The target was a PARP catalytic domain-containing protein from Bdelloidea.

Target sequence: MEEIVEFRARFKGWCICYHGTKFNFGLAILLSGLKPADCTAHGEGIYASPSIIYACHPRYAEIKEIEPTHQNEYFKNGKYVQFVLECRVHPSNIKVIGRETLGARTTIDSNVSNEEIEWVIETNAKKIVDFNDVDAEMICTGIMIRVTEQHPQSLPDSKWWSG

Starting binder: MSREQRDLRALLQAIREHVTVFRELLAAERRGDREAQRRLQREVDRKLNAVIFAILKAIESDPDSDEKDDQGQIRAADLRAAQ

Modelled complex:
């Protein structure tokens, strides 16, 4: 299919990274694009991580509690949900490959150094990086979702921040 | 149209509906309309649940299952192709 071929060609050589955010804003980002952060530890830009484990920290990826309801059997006991946006970024637009900023005492992700786990994406002074723009520095290419009965702090991949 | 494409199309529609209402909520907040804020907050929550349900259906999980945990991925290119 032509769209699949265009997708593969467009992202040849691009890196996969993850962006945690609040649900309401995450869905709007998916449709409209990402805005640079104003005040951050590594400077201005869009913050992302090659580690979904790091991106899932609740400071980045909201842990949304879905209240119990009888209107939907799946949610009868409530749930916890996290969204993480999966994105593609060309390596030339990764302005910073930096250390984690959350005070981790242990290895966060065995596949990614704690010293190189927080990326800042160059936005070239744009107010928004529009994913439909041919010049987009970073493009959201998917949604990663996790839905749990218990708070995510109890999961093995949360131990680095939950204790 | 396949079942997968149908599910992805429904998901994209649910996302669009949620974002529309969320933007209305933000506008109500900016103008200080507290009654609209309360009404729209309830609608935003309902539509978010619908989006989550649609995501789970699109990743071929059983949203009516008693399984405690689900996870998966929806690709944006697949959403676009389902339009």
């Amino acid at each position: 299919m032509e769209e699949i071929v265009e997708f593969r060609a467009r992202f040849k050589g691009w890196c996969i990274c993850y962006h945690g955010t609040k649900f309401n804003f995450g869905l709007a980002i998916l449709l409209s694009g990402l805005k640079p952060a104003d005040c951050t530890a590594h400077g201005e830009g869009i913050y992302a991580s090659p580690s979904i484990i790091y991106a899932c920290h609740p400071r980045y990826a909201e842990i949304k509690e879905i209240e119990p309801t009888h209107q939907n059997e799946y949610f009868k006991n409530g749930k916890y949900v996290q969204f993480v946006l999966e994105c593609r970024v060309h390596p030339s637009n990764i302005k910073v490959i930096g250390r984690e900023t959350l005070g981790a005492r242990t290895t966060i992700d065995s596949n990614v150094s704690n010293e190189e786990i927080e990326w800042v994406i160059e936005t070239n002074a744009k107010k928004i990086v529009d994913f439909n723009d041919v010049d987009a520095e970073m493009i959201c290419t998917g949604i990663m979702i996790r839905v749990t009965e218990q708070h995510p702090q109890s999961l093995p991949d949360s131990k680095w921040w939950s204790g | 149209m396949s079942r997968e494409q149908r599910d992805l199309r429904a998901l994209l529609q649910a996302i669009r509906e949620h974002v529309t209402v969320f933007r209305e909520l933000l506008a109500a907040e900016r103008r200080g309309d507290r009654e609209a804020q309360r009404r729209l907050q309830r609608e935003v929550d309902r539509k978010l649940n619908a989006v989550i349900f649609a995501i789970l259906k699109a990743i071929e999980s059983d949203p009516d299952s008693d399984e405690k945990d689900d996870q998966g991925q929806i690709r944006a290119a697949d959403l676009r192709a389902a339009q």

All structures and binding effects described here came from computational prediction, not from experiments.

The first variant, I52V+D70F, left predicted affinity about where it started. The binder's D70 had hydrogen-bonded to target Y74 and, through its backbone, to V147. In a shifted pose, F70 instead lay against target I52, C56, M144, I145 and R146, while binder residue 52 moved from target I66 to K64. The new packing may only have offset the lost hydrogen bonds, and the starting design remained the baseline.

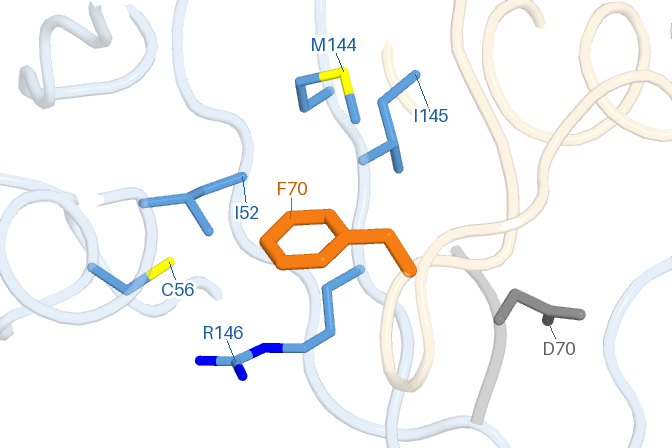
D70F near target I52, C56 and M144–R146, with the old binder overlaid on the new pose, the old side chain gray, the new one orange and target residues blue. The close-ups each come from a single predicted structure, whose polar contacts are dashed; the discussion ignores those that don't recur across predictions.

With A81R, computed binding was essentially unchanged. The alanine had only grazed target E3, whereas arginine formed a salt bridge with it. Such pairs often gain little because both charges give up favorable contact with water. The mutation was not kept.

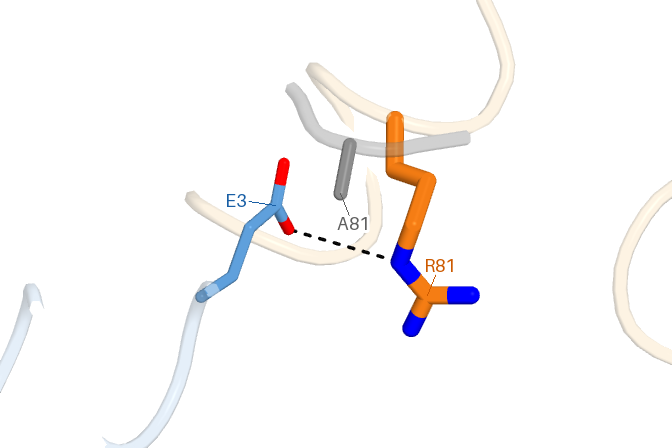
A81R beside target E3.

Q71W was predicted to improve binding. The glutamine, in a binder loop, had rested against target R146. Tryptophan kept that contact and spread across target I52, C56, Q82, M144 and I145, so its broad ring probably covered nonpolar surface that glutamine had left unused. This variant became the baseline.

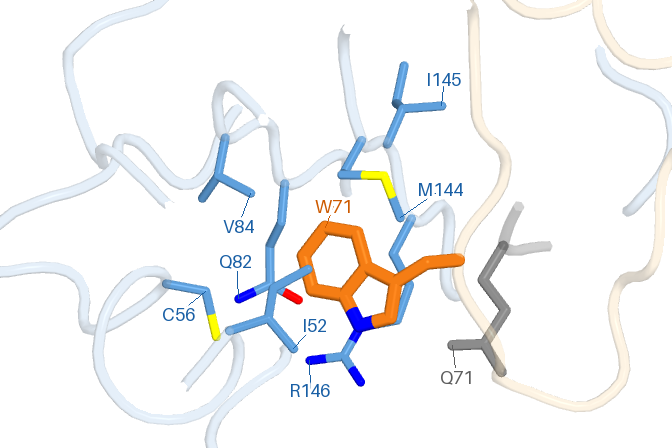
Q71W among target I52, C56, Q82, V84 and M144–R146.

F53I+R75E made no appreciable difference to predicted affinity. In the binder's second helix, F53 had lacked a steady partner, and isoleucine now met target H70 and Y74. On the binder's strand, glutamate replaced an arginine that only brushed target T141 and G142, and formed a salt bridge with target R8. Binder L56, however, lost target V147. Neither mutation was retained.

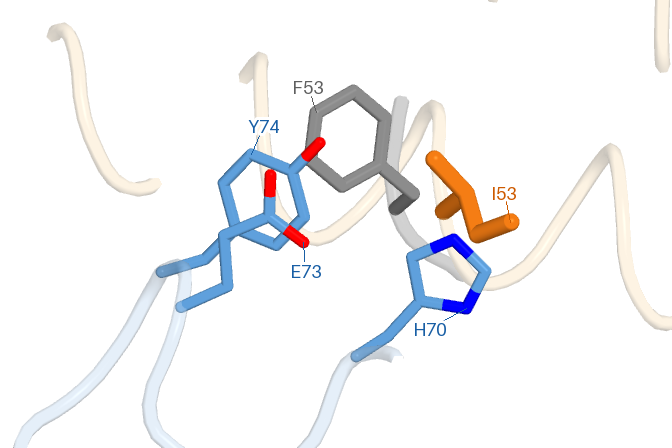
F53I near target H70, E73 and Y74.

Computed binding went down with F22N+L56W. In the binder's first helix, F22 had covered target N24 and F25, but asparagine reached only N24, and the neighboring binder R23 lost its hydrogen bond to target S32. W56 kept leucine's contact with target V147, added F75 and hydrogen-bonded to the backbone of Y74. Losing the aromatic contact at 22 was a plausible cause, although the tryptophan could have contributed. The baseline stayed.

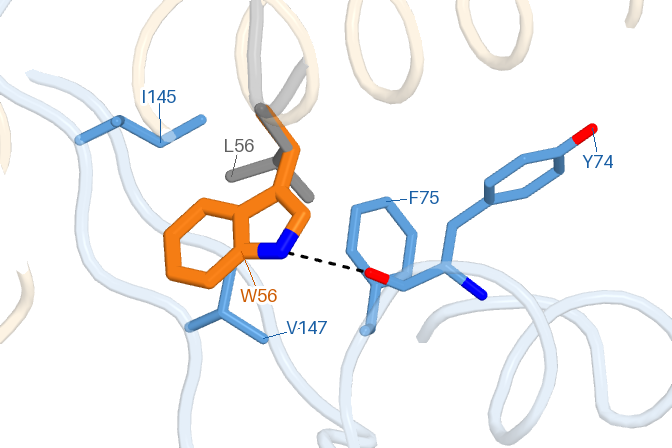
L56W with target Y74, F75, I145 and V147.

F22L+R75E was predicted to destabilize the complex and was discarded. Although hydrophobic, leucine also failed to reach target F25, and the bond from binder R23 to target S32 vanished again. E75 paired with target R8, as it had in an earlier variant with no net effect. That pattern suggested that position 22 needed the reach of the phenylalanine ring.

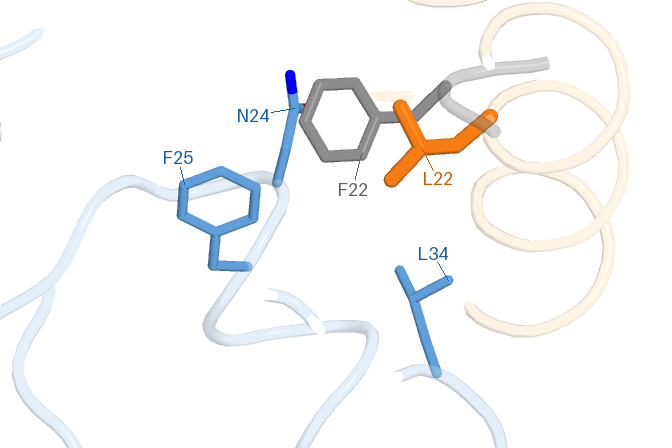
F22L near target N24, F25 and L34.

Predicted affinity fell sharply for L48F+V51P, which was dropped. In the baseline's second helix, L48 lay against target F23 and K64, and V51 against L27. The variant could not be placed reliably on the target, so its contacts were unknown. Proline lacks the backbone NH that a helix uses for hydrogen bonding and may have distorted this one, though crowding by phenylalanine was also possible.

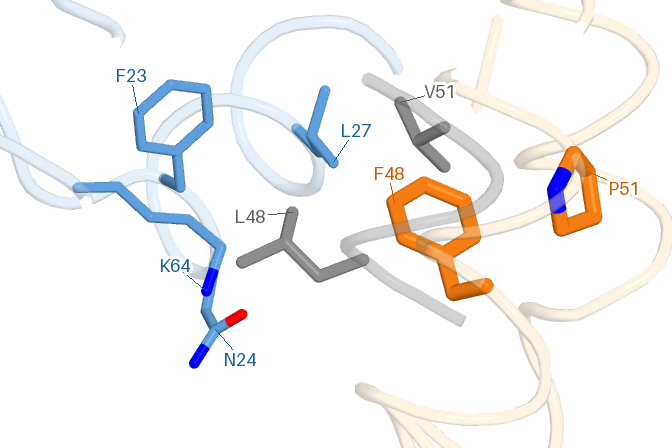
L48F+V51P overlaid on the earlier design's pose, near target F23, N24, L27 and K64.

I52Q+I74M was predicted to bind far worse and was rejected. The binder's I52 had nestled among target F23, K64 and V81, whereas glutamine touched only V81. On the binder's strand, M74 preserved the backbone hydrogen bond to target I143. A polar amide in largely nonpolar surroundings was the more visible problem, but methionine might also have supported the strand less well than the β-branched isoleucine.

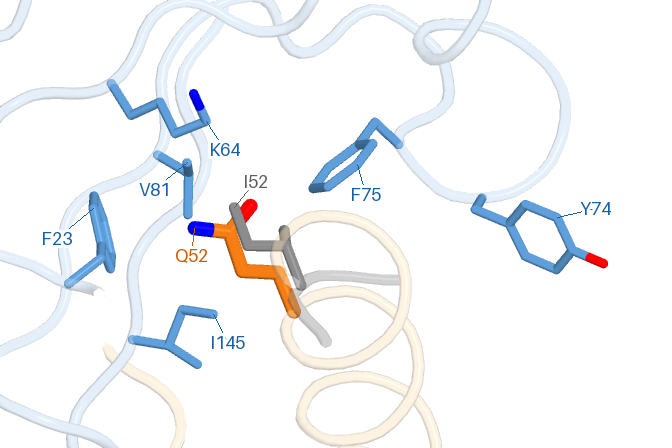
I52Q amid target F23, K64, Y74, F75, V81 and I145.

For N49D+L56V, computed binding held roughly steady. Binder residue 49 exchanged contact with target H70 for a salt bridge to K64, and the shorter V56 touched target F75 in place of Y74 and V147. These changes may have canceled, or each may have mattered little. The baseline did not move.

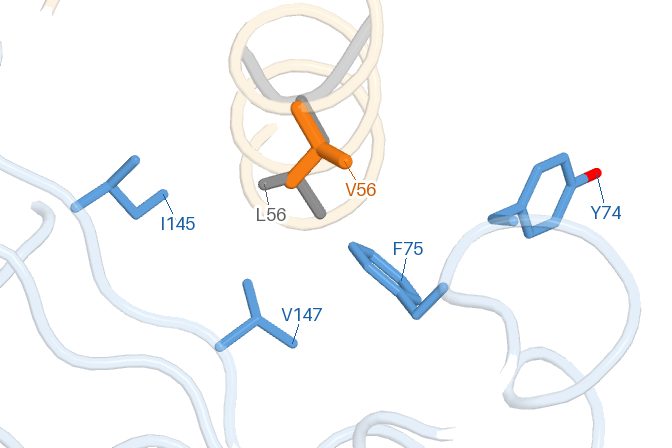
L56V near target Y74, F75, I145 and V147.

I15F was predicted to impair binding. In the binder's first helix, isoleucine had fitted against target L27 and L31. Phenylalanine kept L27 and reached L30 and I143, but gave up L31. Since both side chains are hydrophobic, shape probably mattered, with the flat ring fitting this leucine-rich surface less well. Isoleucine stayed.

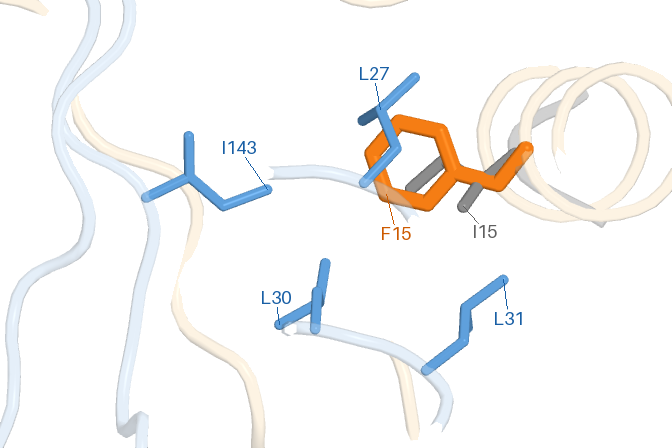
I15F against target L27, L30, L31 and I143.

Predicted affinity rose with F53L+A76L. Unlike phenylalanine, the binder's L53 settled against target H70 and Y74. In the third helix, L76 kept alanine's packing and backbone hydrogen bond with target T141 and extended to C140. Binder N49 also gained contact with target E67. Both leucines may have improved the fit, but neither was tested alone, and the pair joined W71 in the baseline.

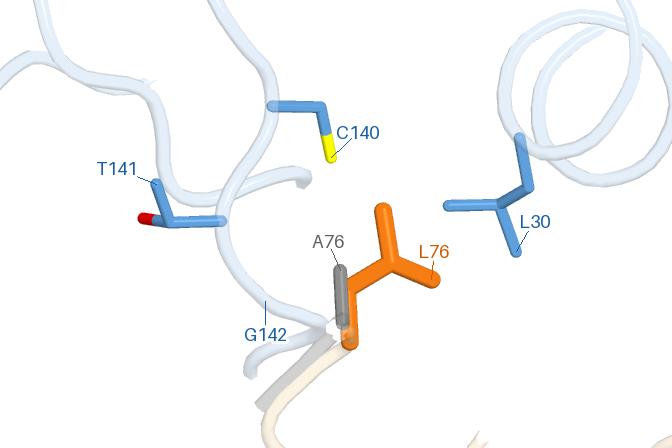
A76L beside target L30, C140, T141 and G142.

R75Y had no clear effect on computed binding and was not adopted. Like arginine, tyrosine only skimmed target T141 and G142, with a similarly faint touch on E86. A side chain so little engaged probably had little to gain from an aromatic ring.

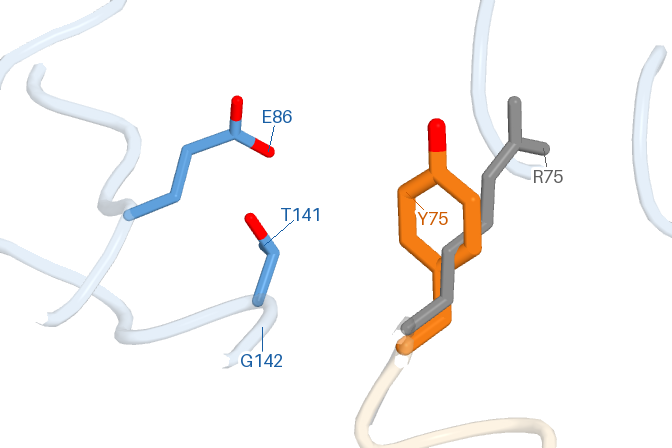
R75Y near target E86, T141 and G142.

I74S+L76W was predicted to bind worse, so the baseline stood. Both binder positions kept their backbone hydrogen bonds, to target I143 and T141 respectively. Tryptophan, however, left leucine's packing partners, target C140 and T141, for L30, L31, G142 and I143. Farther away, binder N49, L53 and I59 lost contacts while others gained them. The bulky ring may have disturbed the fit, or serine may have weakened the strand.

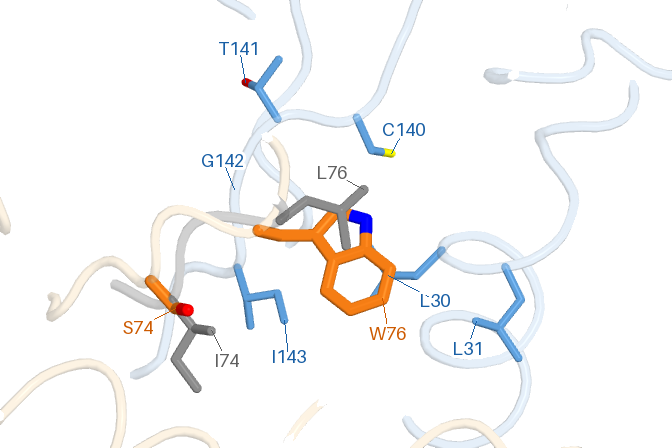
I74S+L76W with target L30, L31 and C140–I143.

L53P+L56F left computed binding nearly level and was set aside. The binder's P53 held target Y74 but lost H70. Relative to leucine, F56 gave up target I66 and Y74, kept V147 and gained F75, V81 and I145. The larger ring may have made up for any cost of proline, so this did not show that proline was harmless in the helix.

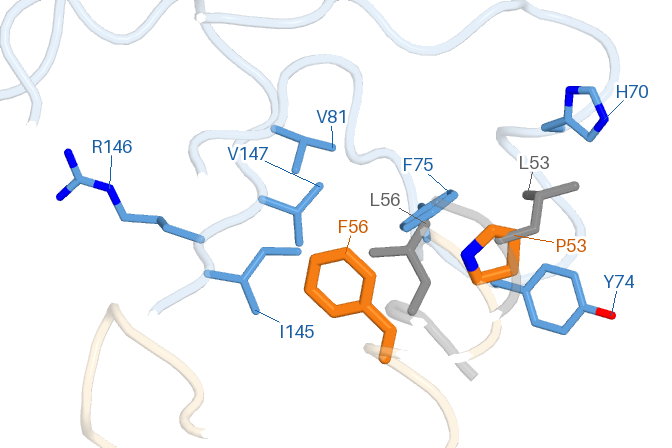
L53P+L56F with target H70, Y74, F75, V81 and I145–V147.

H18N+G72H was predicted to stabilize the complex and became the baseline. In the binder's first helix, asparagine preserved histidine's hydrogen bond to target N24 and its contact with L27, though it no longer packed against N24. On the strand, H72 kept glycine's backbone bond to target I145 and added a ring against F75. That packing, along with a less flexible backbone, offered a plausible explanation, although the two mutations were never separated.

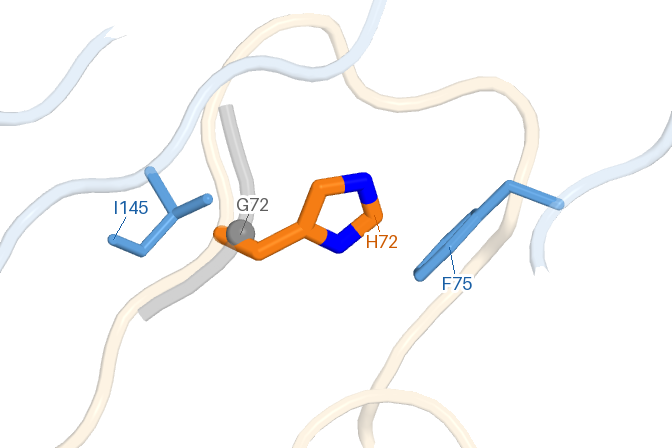
G72H beside target F75 and I145.

Predicted affinity barely moved with V44I+I55M. Binder residue 44 remained at the fringe of target N24, while M55 kept isoleucine's contact with target I145 and reached F83. Binder W71 meanwhile lost target Q82, and a few contacts appeared elsewhere. The longer side chains brought no evident net benefit and were not carried forward.

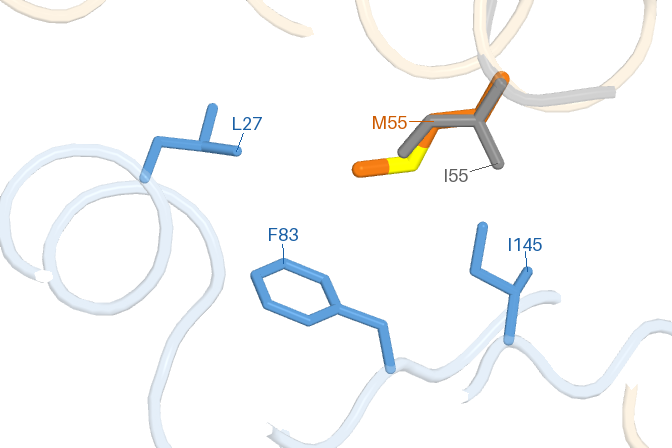
I55M near target L27, F83 and I145.

D70E was predicted to bind about as well as the baseline, which was retained. The binder's aspartate had sat close to the like charge of target D157. Glutamate formed a salt bridge with target R146 but also remained near D157, so the likely repulsion went unrelieved.

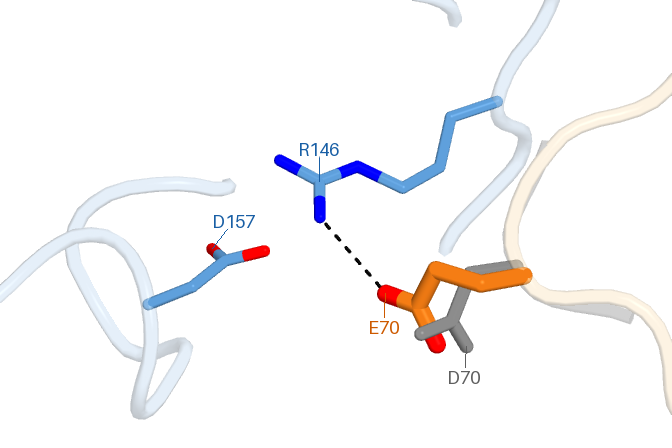
D70E with target R146 and D157.

With V51M, computed binding went down. Methionine lay against target L27 just as valine had, with no new partner, and binder N18 lost its hydrogen bond to target N24. The longer chain may have nudged the first helix out of its preferred position. Valine was kept.

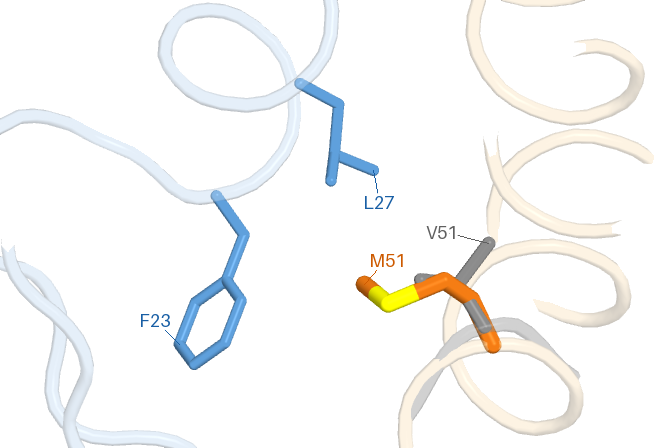
V51M near target F23 and L27.

The best design overall was therefore the baseline carrying H18N+F53L+Q71W+G72H+A76L, which had a confidently modelled interface and was predicted to bind far better than the starting binder.

Final binder: MSREQRDLRALLQAIRENVTVFRELLAAERRGDREAQRRLQREVDRKLNAVILAILKAIESDPDSDEKDDWHQIRLADLRAAQ

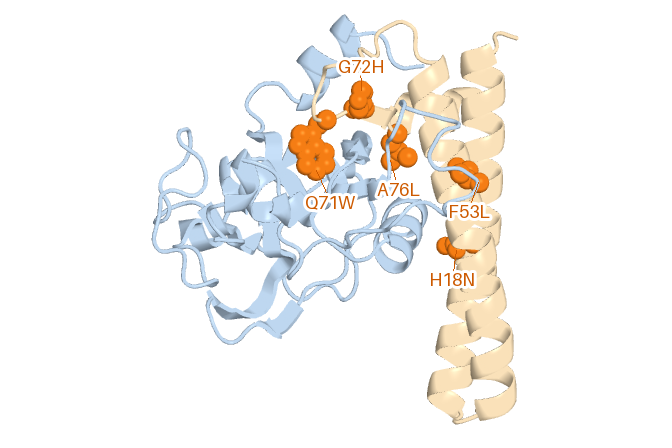
The final complex, with the target pale blue, the binder pale orange and side chains that differ from the start as orange spheres.

The predictions favored a binder that combined close hydrophobic packing with backbone pairing along the target's strand. Binder positions 72, 74 and 76 supplied the backbone hydrogen bonds, to target I145, I143 and T141. Beside them, tryptophan at 71, covering target I52, C56 and M144–R146, gave the only predicted gain traceable to a single mutation. Histidine at 72 with asparagine at 18, and leucines at 53 and 76, were favored as pairs.

Against the target helix bearing N24, F25, L27 and L31, the predictions favored branched aliphatic residues at binder positions 15 and 51, phenylalanine at 22, and hydrogen-bonding side chains at 18 and 23. Nonpolar residues at 48, 52 and 55 extended this surface, while 56 accepted valine or phenylalanine in paired variants.

The clearest things to avoid were the bulkier F15 and M51. Paired variants also cautioned against shrinking F22, making 52 polar, replacing I74, placing tryptophan at 76, or combining phenylalanine at 48 with proline at 51. Added salt bridges from binder positions 49, 70, 75 and 81 brought no predicted advantage in the variants that carried them.